Designing a minibinder against a HicB antitoxin

The target is a type II toxin-antitoxin HicB family antitoxin from a Trueperaceae bacterium: MTRLKPYKGYTAEAKIDVDAGSLSGRVTGLRDVLHFEGSTVPELTNAFHEAVDDYLEWCAELGEKPERPYSGNVFVRMTPDEHKELALTAELQGTSINALVLAAIARYLDGGRDPNGDQETKVVPHRSHVEPAPTRSGRAAHR

The starting design is a 63-residue minibinder: SKEEIIKNFKKRHKEYAKRYEKFLREQLKKHGGTEERFEKRMKRFEERYEKALRQLKKRLAAQ

A model of the two together, with the target as the first chain:
Amino acid sequence: MTRLKPYKGYTAEAKIDVDAGSLSGRVTGLRDVLHFEGSTVPELTNAFHEAVDDYLEWCAELGEKPERPYSGNVFVRMTPDEHKELALTAELQGTSINALVLAAIARYLDGGRDPNGDQETKVVPHRSHVEPAPTRSGRAAHR
Amino acid sequence: SKEEIIKNFKKRHKEYAKRYEKFLREQLKKHGGTEERFEKRMKRFEERYEKALRQLKKRLAAQ
């Protein structure tokens, strides 16, 4: 899956469809209803733009506000101590609070606190729970 | 084969068209509107598909 350049605030994912000898794409965050196709990247990009323009025109005709894809922005409230710990950890690791949060989110979503996560809707070939490796290099850092 | 590629392309479009049609029908029902508006949008959607299909056929014919 490859991401196309955003257009009018919408994002889209593209893929190669070997069986159909073409590229296909969809606008993300719109309930999987806007799809488009092309034989080349320029053709696919133009189809993406046309699909978005048509959607916006439809919304205007109905007097409706267009749905927007997920912005990627979320506000999180934490305690002052938690904020301090994140800031110190980021500095020690040479990274940012945002990067640490993204890593934690990725782990949570991939780790599936519940074996019935999104991926569960497909066959789950391997549910044996592996005893976890120690999760990190063991830098006893500090608070 | 070229024929199988085109068959798969059309099959994929059929699935996309079903989802799009359902979406338009739901929007029309919820917010009011005319069957004419729905038909206009479905026609534009099909025109985009027809263009993409022509582009594919042209490439397959070239090699």

Two binder helices lie across the site. At one end, the target offers a loop around Ala20 and strands bearing Ser22, His35 and Glu37. At the other is an acidic helix, where Glu50, Asp54, Glu57 and Glu61 accompany Tyr55 and Trp58. Every structure and outcome here is computed, and none is measured. Each round starts from the best design so far and is judged against it.

Round 1. Binder Phe9 packs on target Ala20, Ser22 and Glu37, and binder Arg19 forms a salt bridge with target Asp32. What is the predicted effect of F9T/R19Y on binding? Negative. Threonine only grazes Ala20, and tyrosine hardly reaches Asp32. Lost packing, lost charge pairing or both could be responsible.

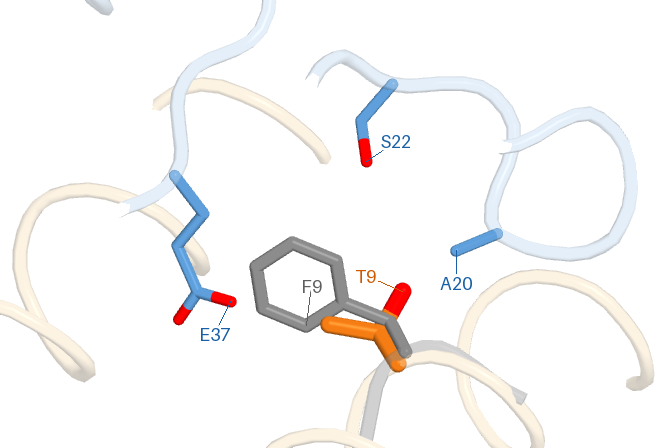
F9T beside target Ala20, Ser22 and Glu37, with the old side chain gray, the new one orange and target residues blue. Throughout, dashed lines are the polar contacts of just the one model drawn; the discussion ignores those that don't recur across predictions.

Round 2. Binder Ile5 rests on target Ala20, and binder Tyr16 on target His35 and Glu37. Would I5F/Y16W make the modelled binding worse or better? Better, and both changes are kept. Phenylalanine spreads over target Asp19, Ala20 and Gly21. Tryptophan adds packing on target Ser24 and Phe36 and a hydrogen bond to His35. Broader coverage probably helps, though this round cannot divide the credit.

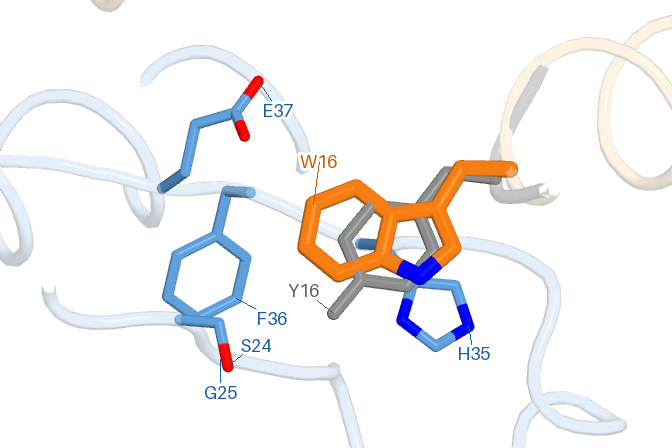
Y16W beside target Ser24, Gly25, His35, Phe36 and Glu37.

Round 3. Binder Tyr20 packs on target Leu34 and hydrogen-bonds to target Asp54, while binder Arg44 bridges to target Asp54 and Glu57. Is Y20F/R44K expected to harm or help the complex? To harm it. Phenylalanine keeps the packing but lacks the bonding hydroxyl, and lysine keeps its salt bridge only to Glu57. Both changes deprive Asp54 of a polar partner, a plausible cause.

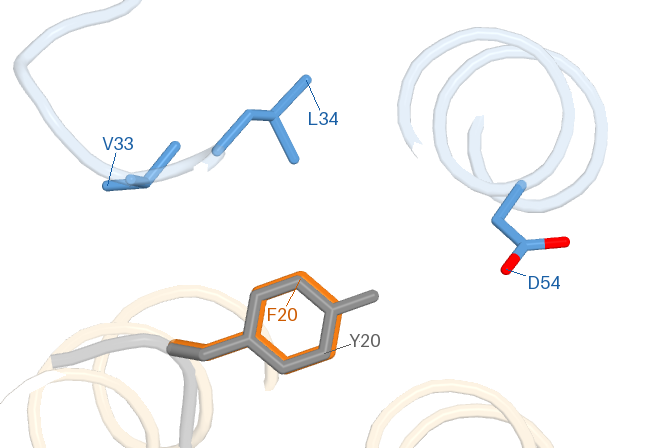
Y20F beside target Val33, Leu34 and Asp54.

Round 4. Binder Phe9 still sits against target Ala20, Ser22 and Glu37. What consequence does F9Y have for binding? It is predicted to weaken. Tyrosine keeps those contacts and even hydrogen-bonds to Glu37, but binder Arg12 loses its bond to Ser22 and binder Asn8 its packing on Ala20. The hydroxyl may unsettle its neighbours by more than it contributes.

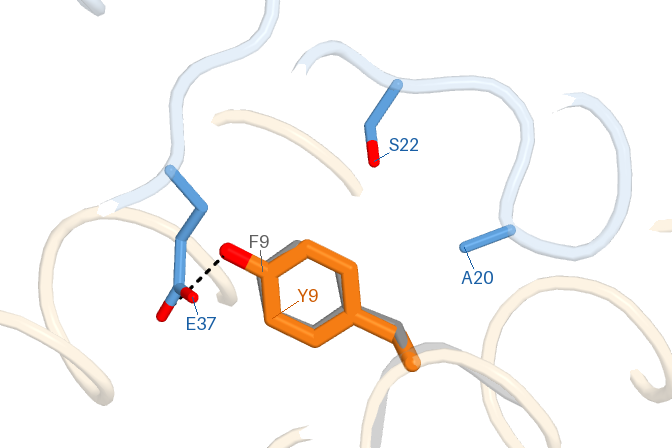
F9Y beside target Ala20, Ser22 and Glu37.

Round 5. Binder Trp16 covers target Ser24, His35, Phe36 and Glu37. Does W16F weaken the interaction? Yes, the prediction is weaker. The smaller ring loses Phe36 and the hydrogen bond to His35, and binder Arg12 lets go of target Ser22 and Glu37. Tryptophan seems to supply reach and a hydrogen-bond donor while steadying that arginine.

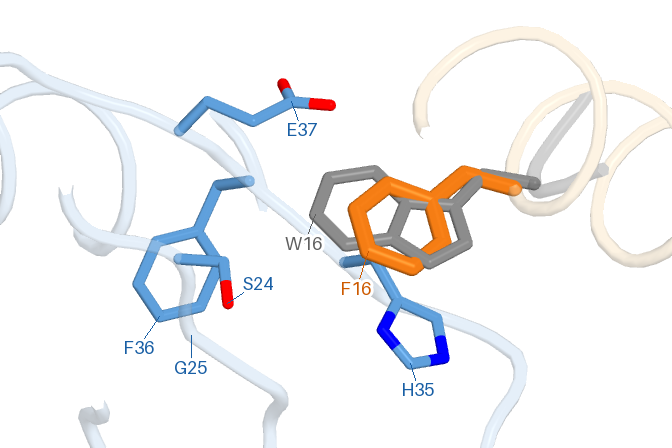
W16F beside target Ser24, Gly25, His35, Phe36 and Glu37.

Round 6. Binder Lys51 forms a salt bridge with target Glu50. What is the computed effect of K51R? Positive, so it is carried forward. Arginine makes the same bridge, and the contacts alone do not explain the gain. Its flat guanidinium group may meet the carboxylate more favorably.

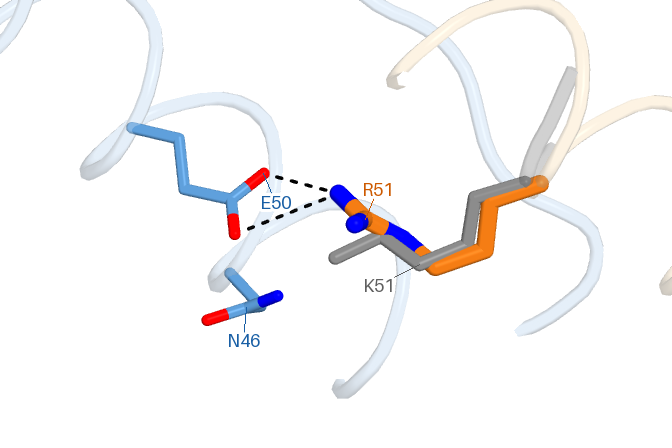
K51R beside target Asn46 and Glu50.

Round 7. Binder Trp16 lies along the target's His35 strand, and binder His31 touches target Leu62 and hydrogen-bonds to target Glu64. Would W16Y/H31N leave the design worse or better at binding? Worse, by prediction. Asparagine preserves the Glu64 bond, but tyrosine reaches only target His35 and Glu37, and binder Arg12 again loses its links to target Ser22 and Glu37. The echo of round 5 points toward position 16, without clearing H31N.

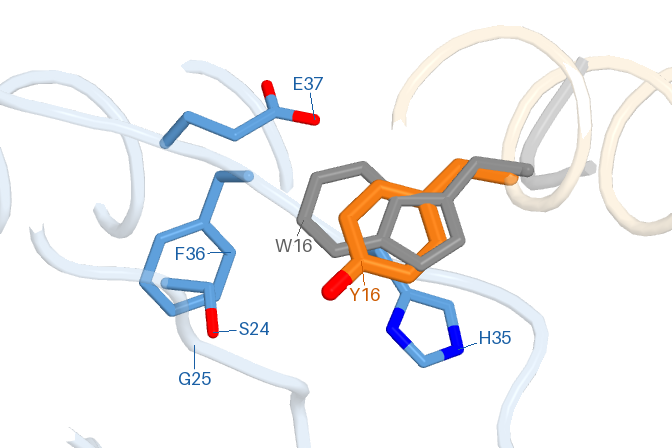
W16Y beside target Ser24, Gly25, His35, Phe36 and Glu37.

Round 8. Binder Arg19 pairs with target Asp32, and binder Leu56 has a backbone hydrogen bond with target Ser39. Is R19V/L56P harmful or helpful? Very harmful in the modelled complex. Valine trades the salt bridge for packing on target Val33, while proline only brushes the surface. Proline also tends to disrupt helices, which may compound the lost charge.

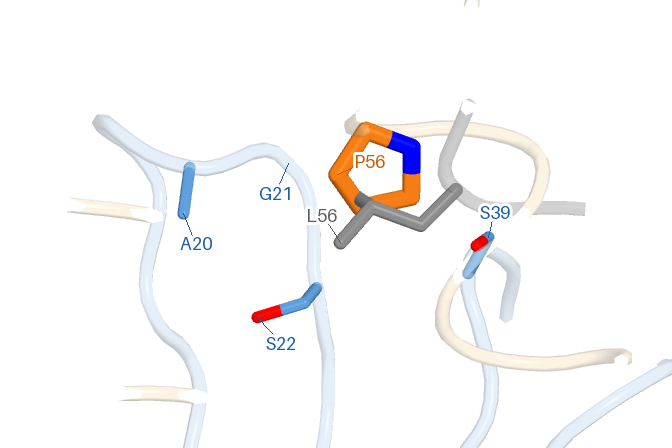
L56P beside target Ala20, Gly21, Ser22 and Ser39.

Round 9. Binder His31 packs on target Leu62 and Glu64 and hydrogen-bonds to the latter. What does H31Y do to binding? Predicted binding is about the same, and histidine stays. Tyrosine retains the packing without the hydrogen bond, suggesting that this bond is dispensable.

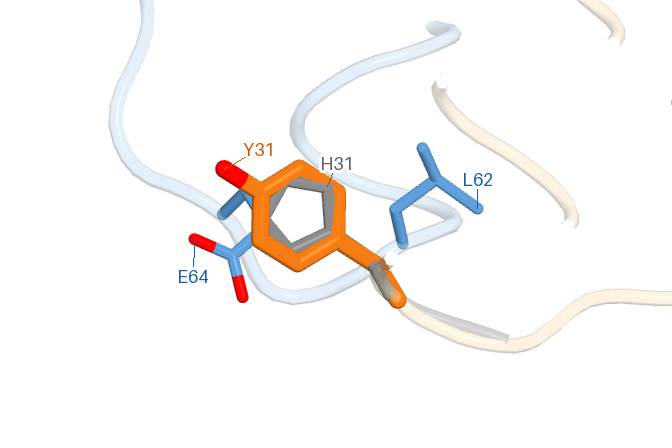
H31Y beside target Leu62 and Glu64.

Round 10. Binder Ala52 packs on target Glu37. Does A52V weaken the interaction? Yes, greatly, according to the prediction. Valine also touches target Gly38, but binder Arg12 loses its salt bridge to Glu37, and binder Lys40 its bridge to target Glu61. There is probably too little room here for a larger side chain, and branched valine also suits a helix less well.

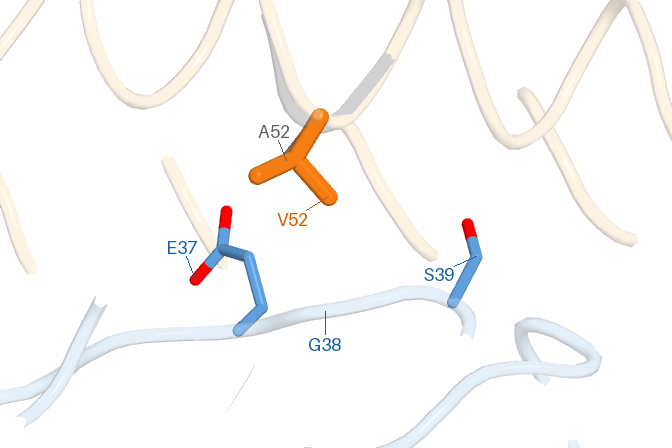
A52V beside target Glu37, Gly38 and Ser39.

Round 11. Binder Phe23 nestles against target Arg31, Val33 and Tyr55, and binder Leu56 keeps its backbone bond with target Ser39. What is the predicted effect of F23W/L56H? Strongly negative. Tryptophan exchanges Arg31 for target Trp58. Histidine packs on target Ser22 and Ser39 and bonds to target Glu37, while binder Phe5 and Asn8 lose contacts with the target's Asp19 loop. Either change might shift the binder out of its fit.

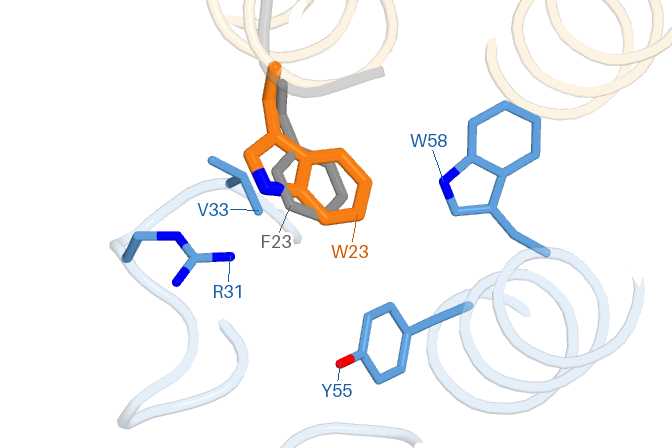
F23W beside target Arg31, Val33, Tyr55 and Trp58.

Round 12. Binder Phe23 meets target Arg31, Val33 and Tyr55, and binder Ala52 meets target Glu37. Would F23Y/A52M make binding worse or better? Far worse, as computed. Tyrosine leaves Arg31 and Tyr55 for target Trp58, and methionine finds no partner beyond Glu37. Crowding at position 52 would agree with round 10, but the displaced ring may matter too.

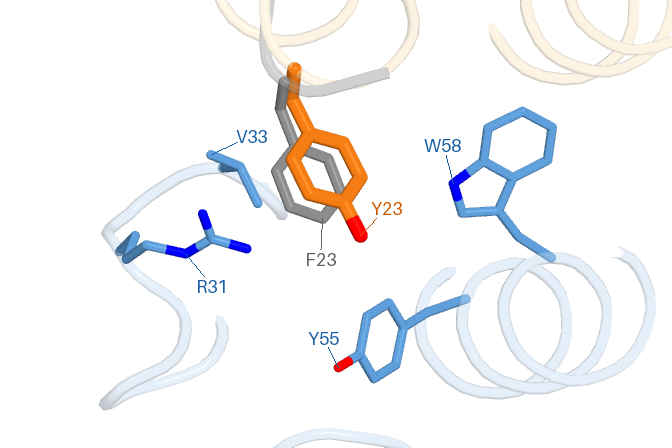
F23Y beside target Arg31, Val33, Tyr55 and Trp58.

Round 13. Binder Arg41 packs on target Trp58 and bridges to target Asp54, Glu57 and Glu61. Binder Leu56 has its backbone bond with target Ser39. Is R41H/L56F harmful or helpful? It is predicted to help, and both changes are kept. Histidine retains the packing and hydrogen-bonds to Asp54 and Glu61, while phenylalanine settles on target Gly21 and Ser22. Either the compact polar ring or the new aromatic packing could outweigh the lost salt bridges.

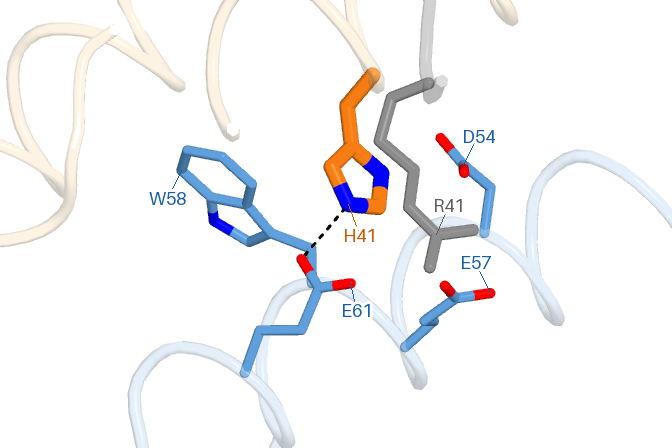
R41H beside target Asp54, Glu57, Trp58 and Glu61.

Round 14. Binder Phe23 still touches target Arg31, Val33 and Tyr55, and binder His31 bonds to target Glu64. What consequence does F23W/H31N have? Modelled binding becomes much weaker. Tryptophan again swaps Arg31 for target Trp58, and asparagine packs on target Leu62 and Glu64 without the hydrogen bond. Since that bond seemed dispensable in round 9, suspicion falls on the larger ring, though it is never tested alone.

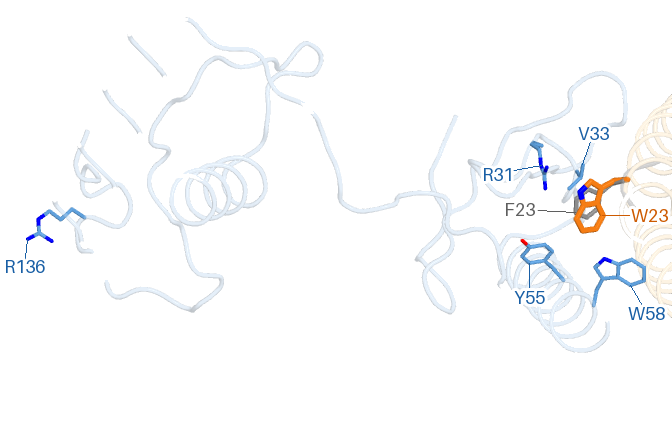
F23W beside target Arg31, Val33, Tyr55, Trp58 and Arg136.

Round 15. Binder Phe5 covers target Asp19, Ala20 and Gly21. Does F5W weaken the interaction? No, it is essentially unaffected in the prediction, and phenylalanine remains. Tryptophan gives up Asp19 but hydrogen-bonds to the backbone of target Val18, apparently an even trade.

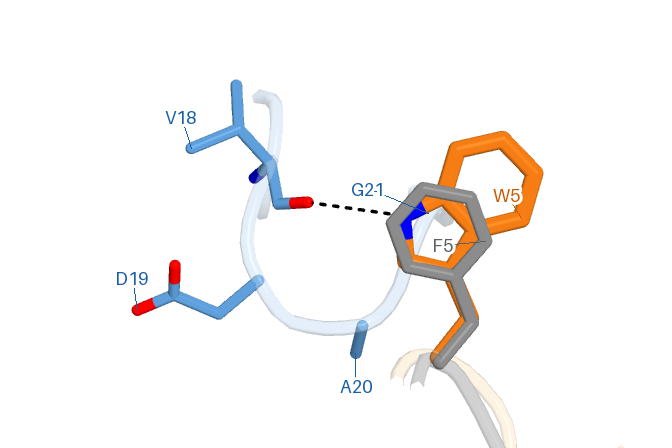
F5W beside target Val18, Asp19, Ala20 and Gly21.

Round 16. Binder His31 packs on and bonds to target Glu64. What is the expected effect of H31E on binding? Negative. Glutamate makes no lasting contact, although binder Lys30 now pairs with Glu64. Repulsion between carboxylates is a likely reason, given that neutral tyrosine is tolerated here.

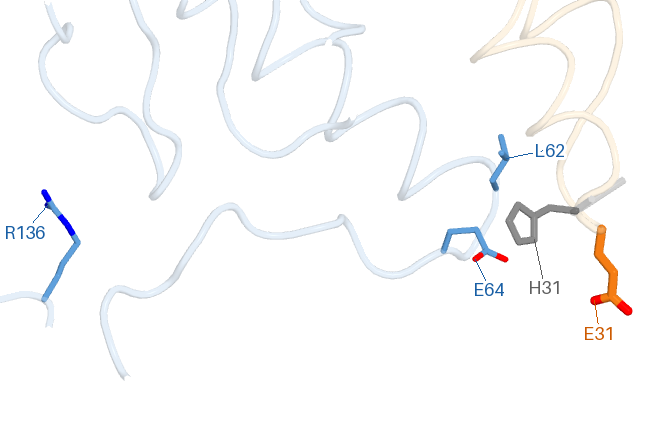
H31E beside target Leu62, Glu64 and Arg136.

The best design overall comes from round 13 and carries I5F/Y16W/R41H/K51R/L56F. It is predicted to bind far better than the start, with a confidently modelled interface.

Its sequence is: SKEEFIKNFKKRHKEWAKRYEKFLREQLKKHGGTEERFEKHMKRFEERYERALRQFKKRLAAQ

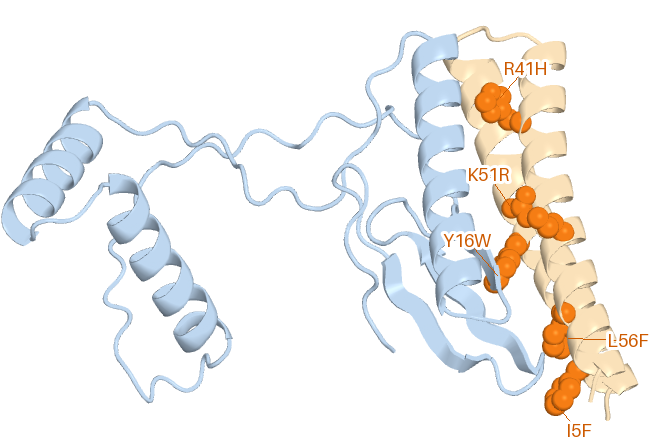
The whole final complex, with the target pale blue, the binder pale orange and side chains that differ from the start as orange spheres.

So what does this target want? Over its loop and strands, the predictions favor aromatic side chains on the binder: phenylalanine or tryptophan at 5, phenylalanine at 9, and tryptophan at 16, with Arg12 tied to target Ser22 and Glu37. Facing the acidic helix, they favor positive charges and hydrogen-bond donors, most clearly arginine at 51. Binder Arg19, Tyr20, Phe23, His41, Arg44 and Phe56 also belong to the favored interface, though their evidence comes only from paired changes.

The predictions argue against enlarging binder Ala52, shrinking Trp16, adding a hydroxyl at 9, or placing an acid at 31. Less certainly, they disfavor bigger rings at 23 and proline or histidine at 56. A new contact appears worthwhile only when the surrounding fit can accommodate it.